Student: The target, ribosome-binding factor A from Candidatus Falkowbacteria, offers a strand edge beside a helical face where hydrophobic and charged side chains mingle. How can a nanobody cover the greasy parts while satisfying the polar ones?

The target is: MSLRTEQFSKLLKRELGEYFLKEIEFPNGCFATITRINVAPDLKYGEVWLSILPEKFVPVALKTISKRIHGFEKKFFKKSSSKFIPKLIFKLDTGESEAEEVERLIAQIQDESNSIK

The starting nanobody is: QVQLVESGGGLVQAGGSLRLSCAASGRTFSDDNMAWFRQAPGKEREFVAAVRWSGSTEYADSVKGRFTISRDNAKNTVFLQMNSLKPEDTAVYYCAAGGSFDVVYYEEVYDYWGQGTQVTVSS

Tutor: Every structure and outcome here is predicted rather than measured. Numbering is sequential along each chain. Initially, the binder's CDR3 loop pairs with the backbone of target Phe90 through Ser100 and Asp102, while its Phe101, Tyr106, Glu108 and Val109 lie against the helical face. In CDR2, Trp53 rests on target Tyr45 and Ile89, and in CDR1, Asp31 and Asp32 meet target Lys87. Each trial is compared with the reference, the best design so far.

Student: Does the Asp31Arg variant show enhanced affinity over the starting design?

Tutor: No, predicted affinity is comparable, so the reference stands. The backbone hydrogen bond to target Lys87 gives way to packing against that lysine, apparently an even trade.

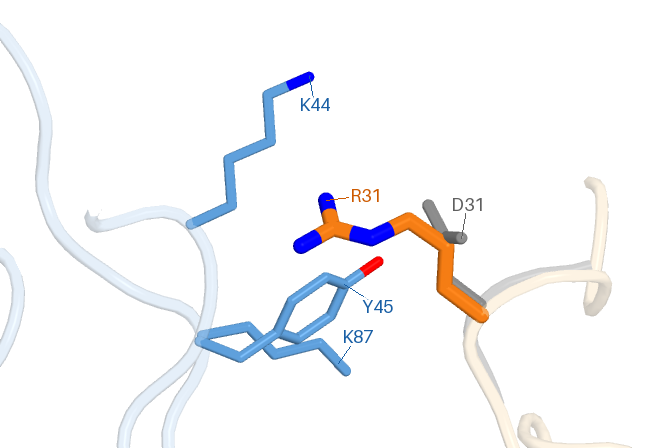
Asp31Arg is shown near target Lys44, Tyr45 and Lys87, with the old side chain gray, the new one orange and target residues blue. Here and below, any dashes link polar atoms that lie close in one sampled model; the discussion ignores those that don't recur across predictions.

Student: Does Ser100Trp retain, exceed or fall short of the reference's binding?

Tutor: It far exceeds it in the prediction and becomes the reference. Serine offers only its backbone bond to target Phe90. Tryptophan keeps that and spreads across target Ile69, His70, Glu73 and Phe90, probably burying surface that serine leaves open. Meanwhile, target Lys87 loses its salt bridge with binder Asp32 and gains a backbone hydrogen bond from binder Gly99.

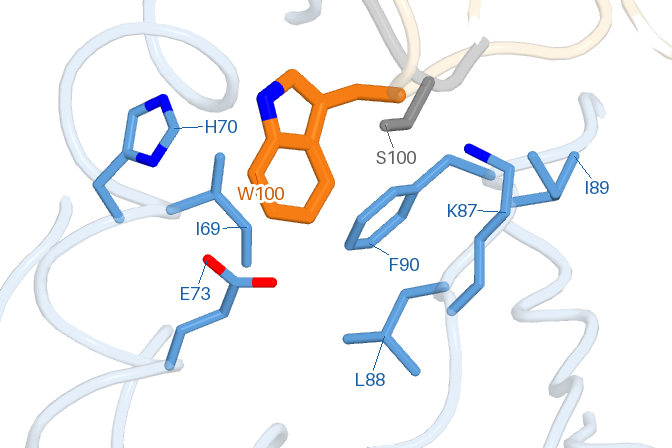
Ser100Trp is shown with target Ile69, His70, Glu73 and Phe90.

Student: Does Asp102Tyr with Tyr110Ala help or hurt?

Tutor: It hurts predicted binding badly, and both changes are dropped. In the reference, Asp102 contacts target Phe90 and Lys91, while Tyr110 has no stable target partner. The variant cannot be placed reliably, so its contacts are unknown.

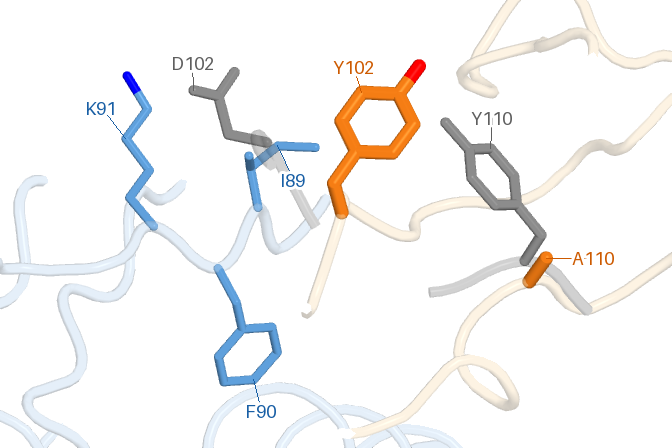
Asp102Tyr and Tyr110Ala are overlaid on the reference pose near target Ile89, Phe90 and Lys91.

Student: Is Asp102Tyr alone predicted to bind more strongly?

Tutor: No, it appears comparable and is not kept. Tyrosine preserves the backbone bond to target Phe90 and the contact with Lys91. That implicates Tyr110Ala, alone or in combination, in the previous loss. Perhaps Tyr110 supports the binder loop's shape.

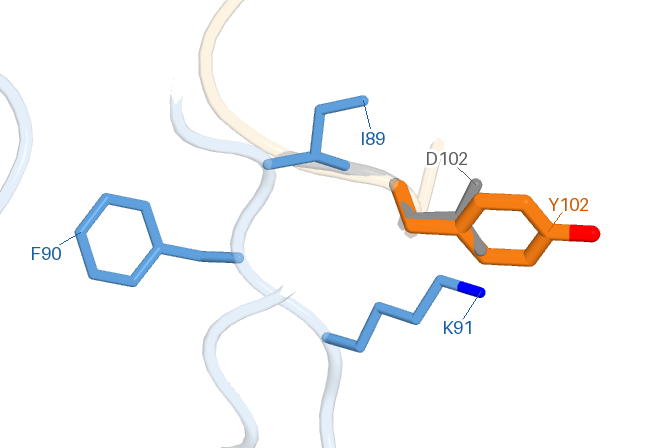
Asp102Tyr is shown beside target Ile89, Phe90 and Lys91.

Student: What is the effect of Glu108Met on affinity?

Tutor: Predicted affinity decreases, so glutamate stays. Both side chains touch target Pro59 and Lys63, and methionine adds Leu62 and a backbone hydrogen bond to Ser66. Those gains may not repay the loss of a negative charge near the lysine.

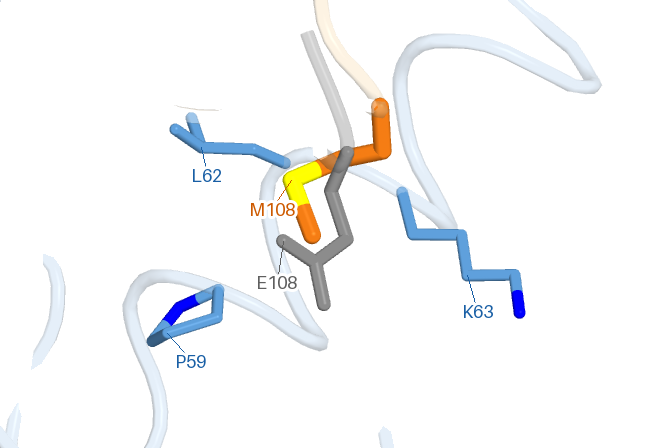
Glu108Met is shown with target Pro59, Leu62 and Lys63.

Student: Does Phe101Trp show enhanced affinity over the reference?

Tutor: No, computed affinity is diminished, and phenylalanine stays. It nestles among target Leu62, Ile65, Ser66 and Phe90. Tryptophan also reaches Leu50 and turns the Ser66 contact into a hydrogen bond, but its larger ring may fit this hollow less comfortably.

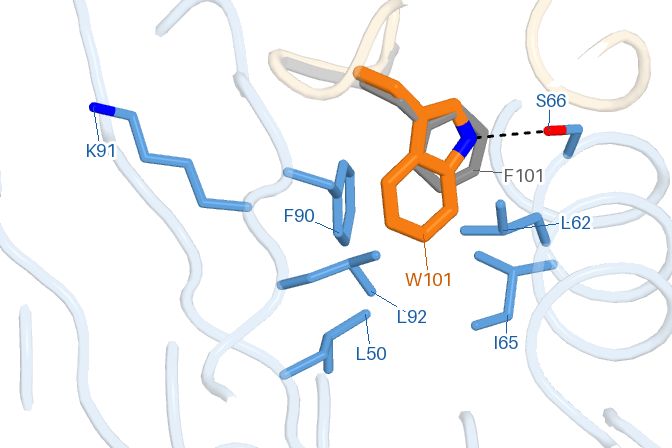
Phe101Trp is shown among target Leu50, Leu62, Ile65, Ser66 and Phe90.

Student: Does Asp32Tyr with Asp111Glu retain, exceed or fall short of the reference's binding?

Tutor: It exceeds it in the model, and both changes join the reference. Asp111 only grazes target Ser66, whereas the longer glutamate hydrogen-bonds to target His70. Binder position 32 has no consistent contact before or after. The new bond is a plausible cause, but neither change is tested alone.

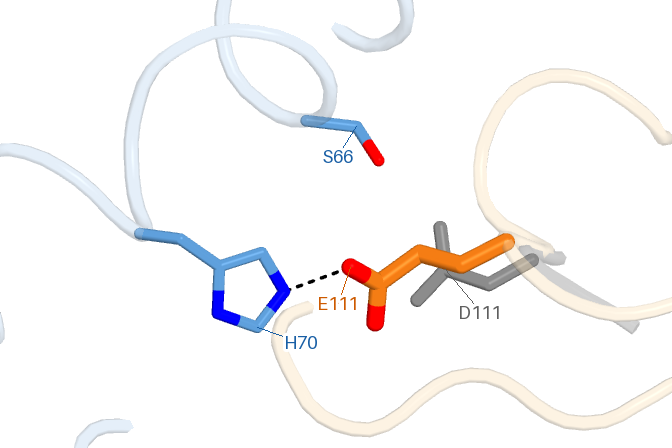
Asp111Glu is shown with target Ser66 and His70.

Student: Does Tyr106Met with Glu108Leu help or hurt?

Tutor: It hurts predicted binding greatly and is discarded. Tyr106 covers target Val58 and Pro59, while methionine holds only Pro59. Leucine adds target Leu62 to Glu108's contacts but removes the charge near Lys63. Either loss could contribute.

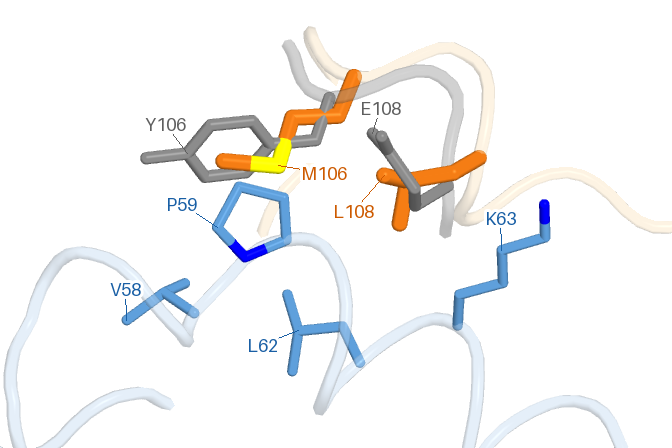
Tyr106Met and Glu108Leu are shown with target Val58, Pro59, Leu62 and Lys63.

Student: On this newer reference, is Asp102Tyr predicted to bind more strongly?

Tutor: No, it again appears comparable, so aspartate stays. The contacts with target Phe90 and Lys91 persist, and binder Tyr106 picks up target Leu62 without evident benefit.

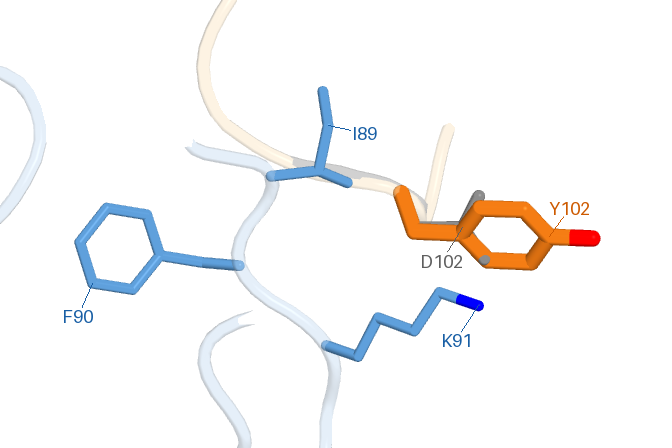
Asp102Tyr is shown against target Ile89, Phe90 and Lys91.

Student: How does the reversal Trp100Ser affect affinity?

Tutor: Predicted affinity decreases sharply, so tryptophan stays. The backbone bond survives, but packing against target Ile69, His70, Glu73, Leu88 and Phe90 disappears. Binder Glu111 also loses target His70, and binder Trp53 loses target Lys87, suggesting that the large ring steadies other contacts.

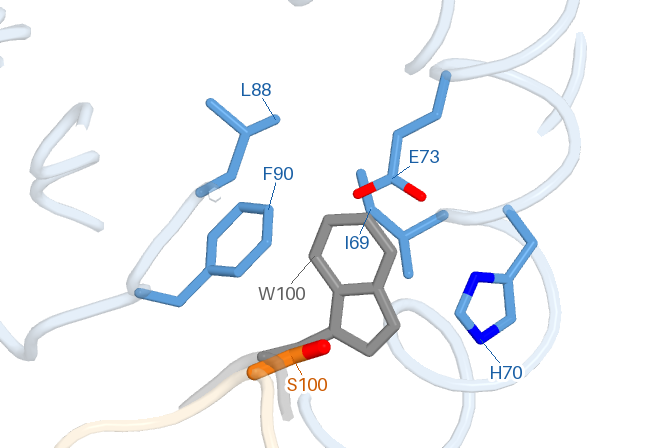
Trp100Ser is shown with target Ile69, His70, Glu73, Leu88 and Phe90.

Student: Does Trp100Phe show enhanced affinity?

Tutor: No, modelled affinity is diminished, and the reference stands. Phenylalanine keeps the backbone bond and covers target Ile69, His70 and Glu73, but no longer lies against Leu88 or Phe90. The smaller ring seems to fill only part of the patch.

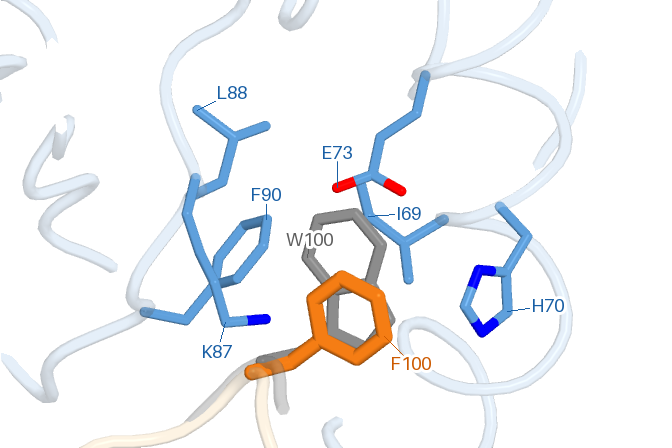
Trp100Phe is shown with target Ile69, His70, Glu73, Leu88 and Phe90.

Student: Does Asp102Ser with Val103Tyr retain, exceed or fall short of the reference's binding?

Tutor: It falls far short in the prediction and is dropped. In the reference, Asp102 pairs with the target strand, and Val103 brushes target Leu62 and Leu92. The variant has no trustworthy placement, so crowding by tyrosine is only a guess, and neither change can be singled out.

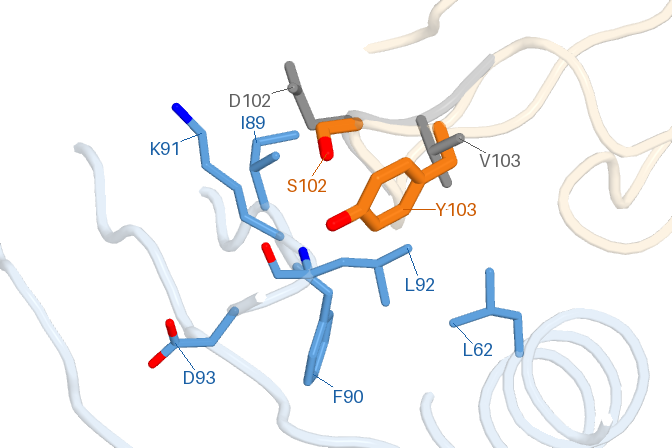
Asp102Ser and Val103Tyr are overlaid on the reference pose near target Leu62, Phe90, Lys91 and Leu92.

Student: Does Ser30Asp with Asp31Arg help or hurt?

Tutor: Neither, by prediction, so the pair is not kept. Binder position 30 has no lasting contact either way. Arginine preserves Asp31's backbone bond and packing with target Lys87, and bringing like charges together carries no apparent net cost.

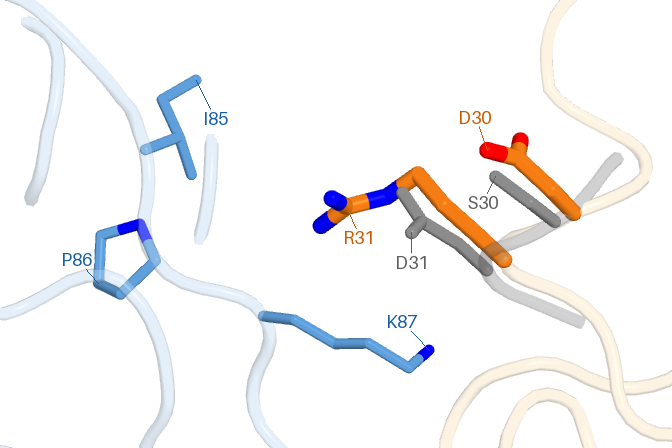
Ser30Asp and Asp31Arg are shown near target Ile85, Pro86 and Lys87.

Student: Is Trp53Asn with Phe101Tyr predicted to bind more strongly?

Tutor: No, it appears to bind more weakly and is set aside. Asparagine gives up Trp53's contacts with target Tyr45, Lys87 and Ile89. Tyrosine keeps target Leu62 and Phe90 and hydrogen-bonds to the Leu62 backbone, but loses Ile65 and Ser66. Reduced packing at either position could be responsible.

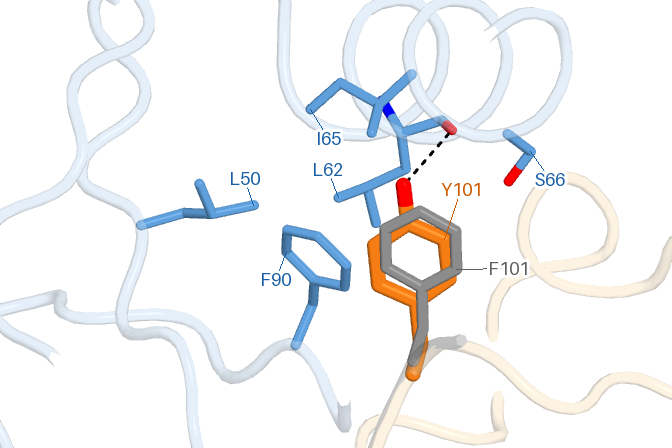
Phe101Tyr is shown among target Leu50, Leu62, Ile65, Ser66 and Phe90.

Student: What does Phe101Tyr with Glu111Tyr do to affinity?

Tutor: Predicted affinity decreases steeply, and the reference stands. The changes alter both the ring in the hydrophobic hollow and the partner of target His70, but no dependable arrangement emerges to explain the loss.

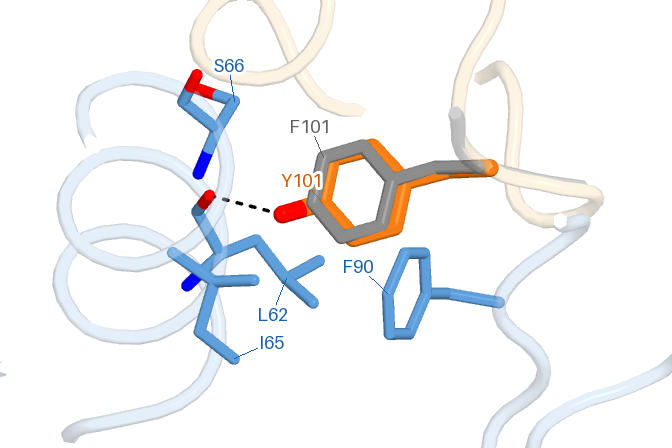
Phe101Tyr is shown with target Leu62, Ile65, Ser66 and Phe90.

Student: Does Tyr106Glu show enhanced affinity?

Tutor: No, predicted affinity is diminished, so tyrosine stays. Its ring covers target Val58 and Pro59, whereas glutamate scarcely reaches Pro59. A carboxylate is probably a poor cover for this nonpolar patch.

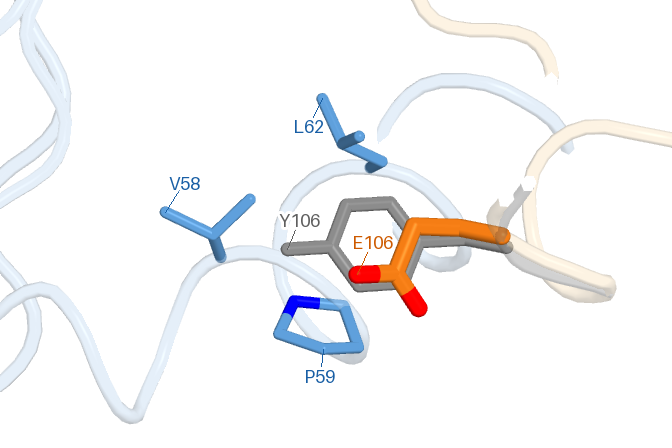
Tyr106Glu is shown with target Val58, Pro59 and Leu62.

Student: Does Tyr112Phe retain, exceed or fall short of the reference's binding?

Tutor: It retains it in the model and is not adopted. Neither ring makes a persistent target contact, so the hydroxyl seems dispensable.

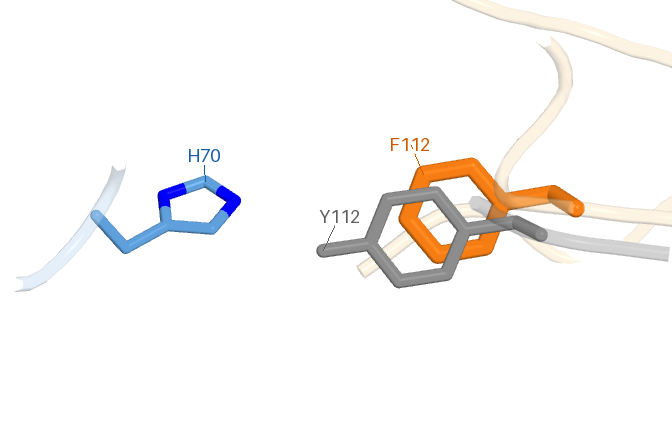
Tyr112Phe is shown with target His70.

Student: Does Asp102Glu help or hurt?

Tutor: Neither, as predicted binding is similar, and aspartate stays. Glutamate keeps the contacts with target Phe90 and Lys91 and adds a salt bridge to that lysine. The cost of shedding water and fixing flexible side chains may cancel the attraction.

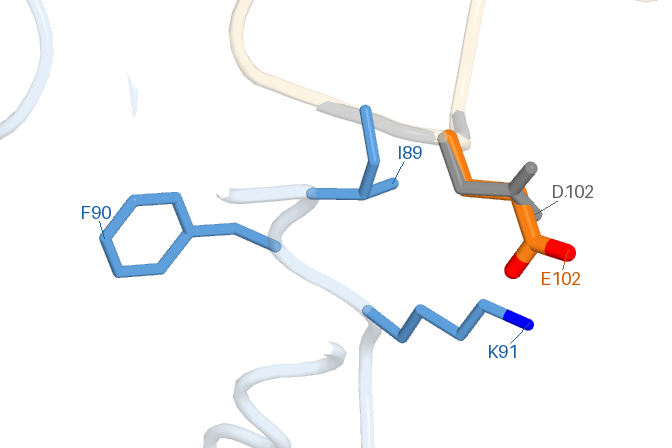
Asp102Glu is shown beside target Ile89, Phe90 and Lys91.

Student: Which design is best overall?

Tutor: The one carrying Asp32Tyr, Ser100Trp and Asp111Glu, which is predicted to bind far better than the start, with a confidently modelled interface.

Its sequence is: QVQLVESGGGLVQAGGSLRLSCAASGRTFSDYNMAWFRQAPGKEREFVAAVRWSGSTEYADSVKGRFTISRDNAKNTVFLQMNSLKPEDTAVYYCAAGGWFDVVYYEEVYEYWGQGTQVTVSS

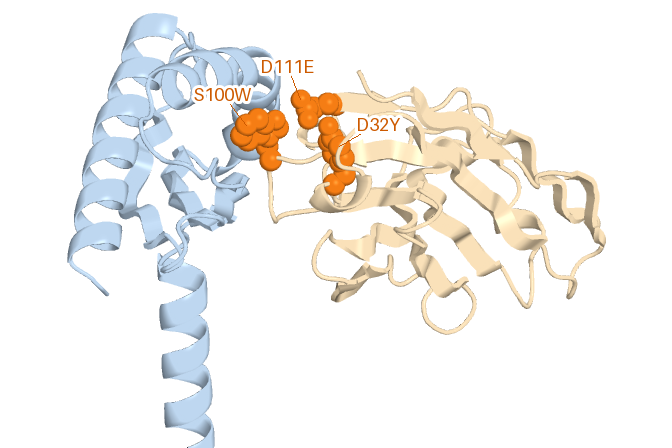
The whole complex shows the target in pale blue and the binder in pale orange, with the Asp32Tyr, Ser100Trp and Asp111Glu side chains as orange spheres.

Student: What does this target want from a binder?

Tutor: The predictions favor a CDR3 that pairs its backbone with target Phe90 and sets well-fitted aromatic rings against the helical face. On the binder, that means tryptophan at 100, phenylalanine at 101 and tyrosine at 106. They also favor glutamate at 108, near target Lys63. Glu111 reaching target His70 and Trp53 covering target Tyr45 and Ile89 look useful, though that evidence comes from paired changes. Binder position 102 seems to work mainly through its backbone, accepting aspartate, glutamate or tyrosine, and positions 30, 31 and 112 tolerate the changes tried.

The predictions argue against shrinking binder residue 100, enlarging 101, removing the ring at 106 or making 108 hydrophobic. Less directly, they warn against trimming Tyr110 or enlarging Val103. They favor matching each patch in size and chemistry, since an extra hydrogen bond or salt bridge does not by itself ensure a gain.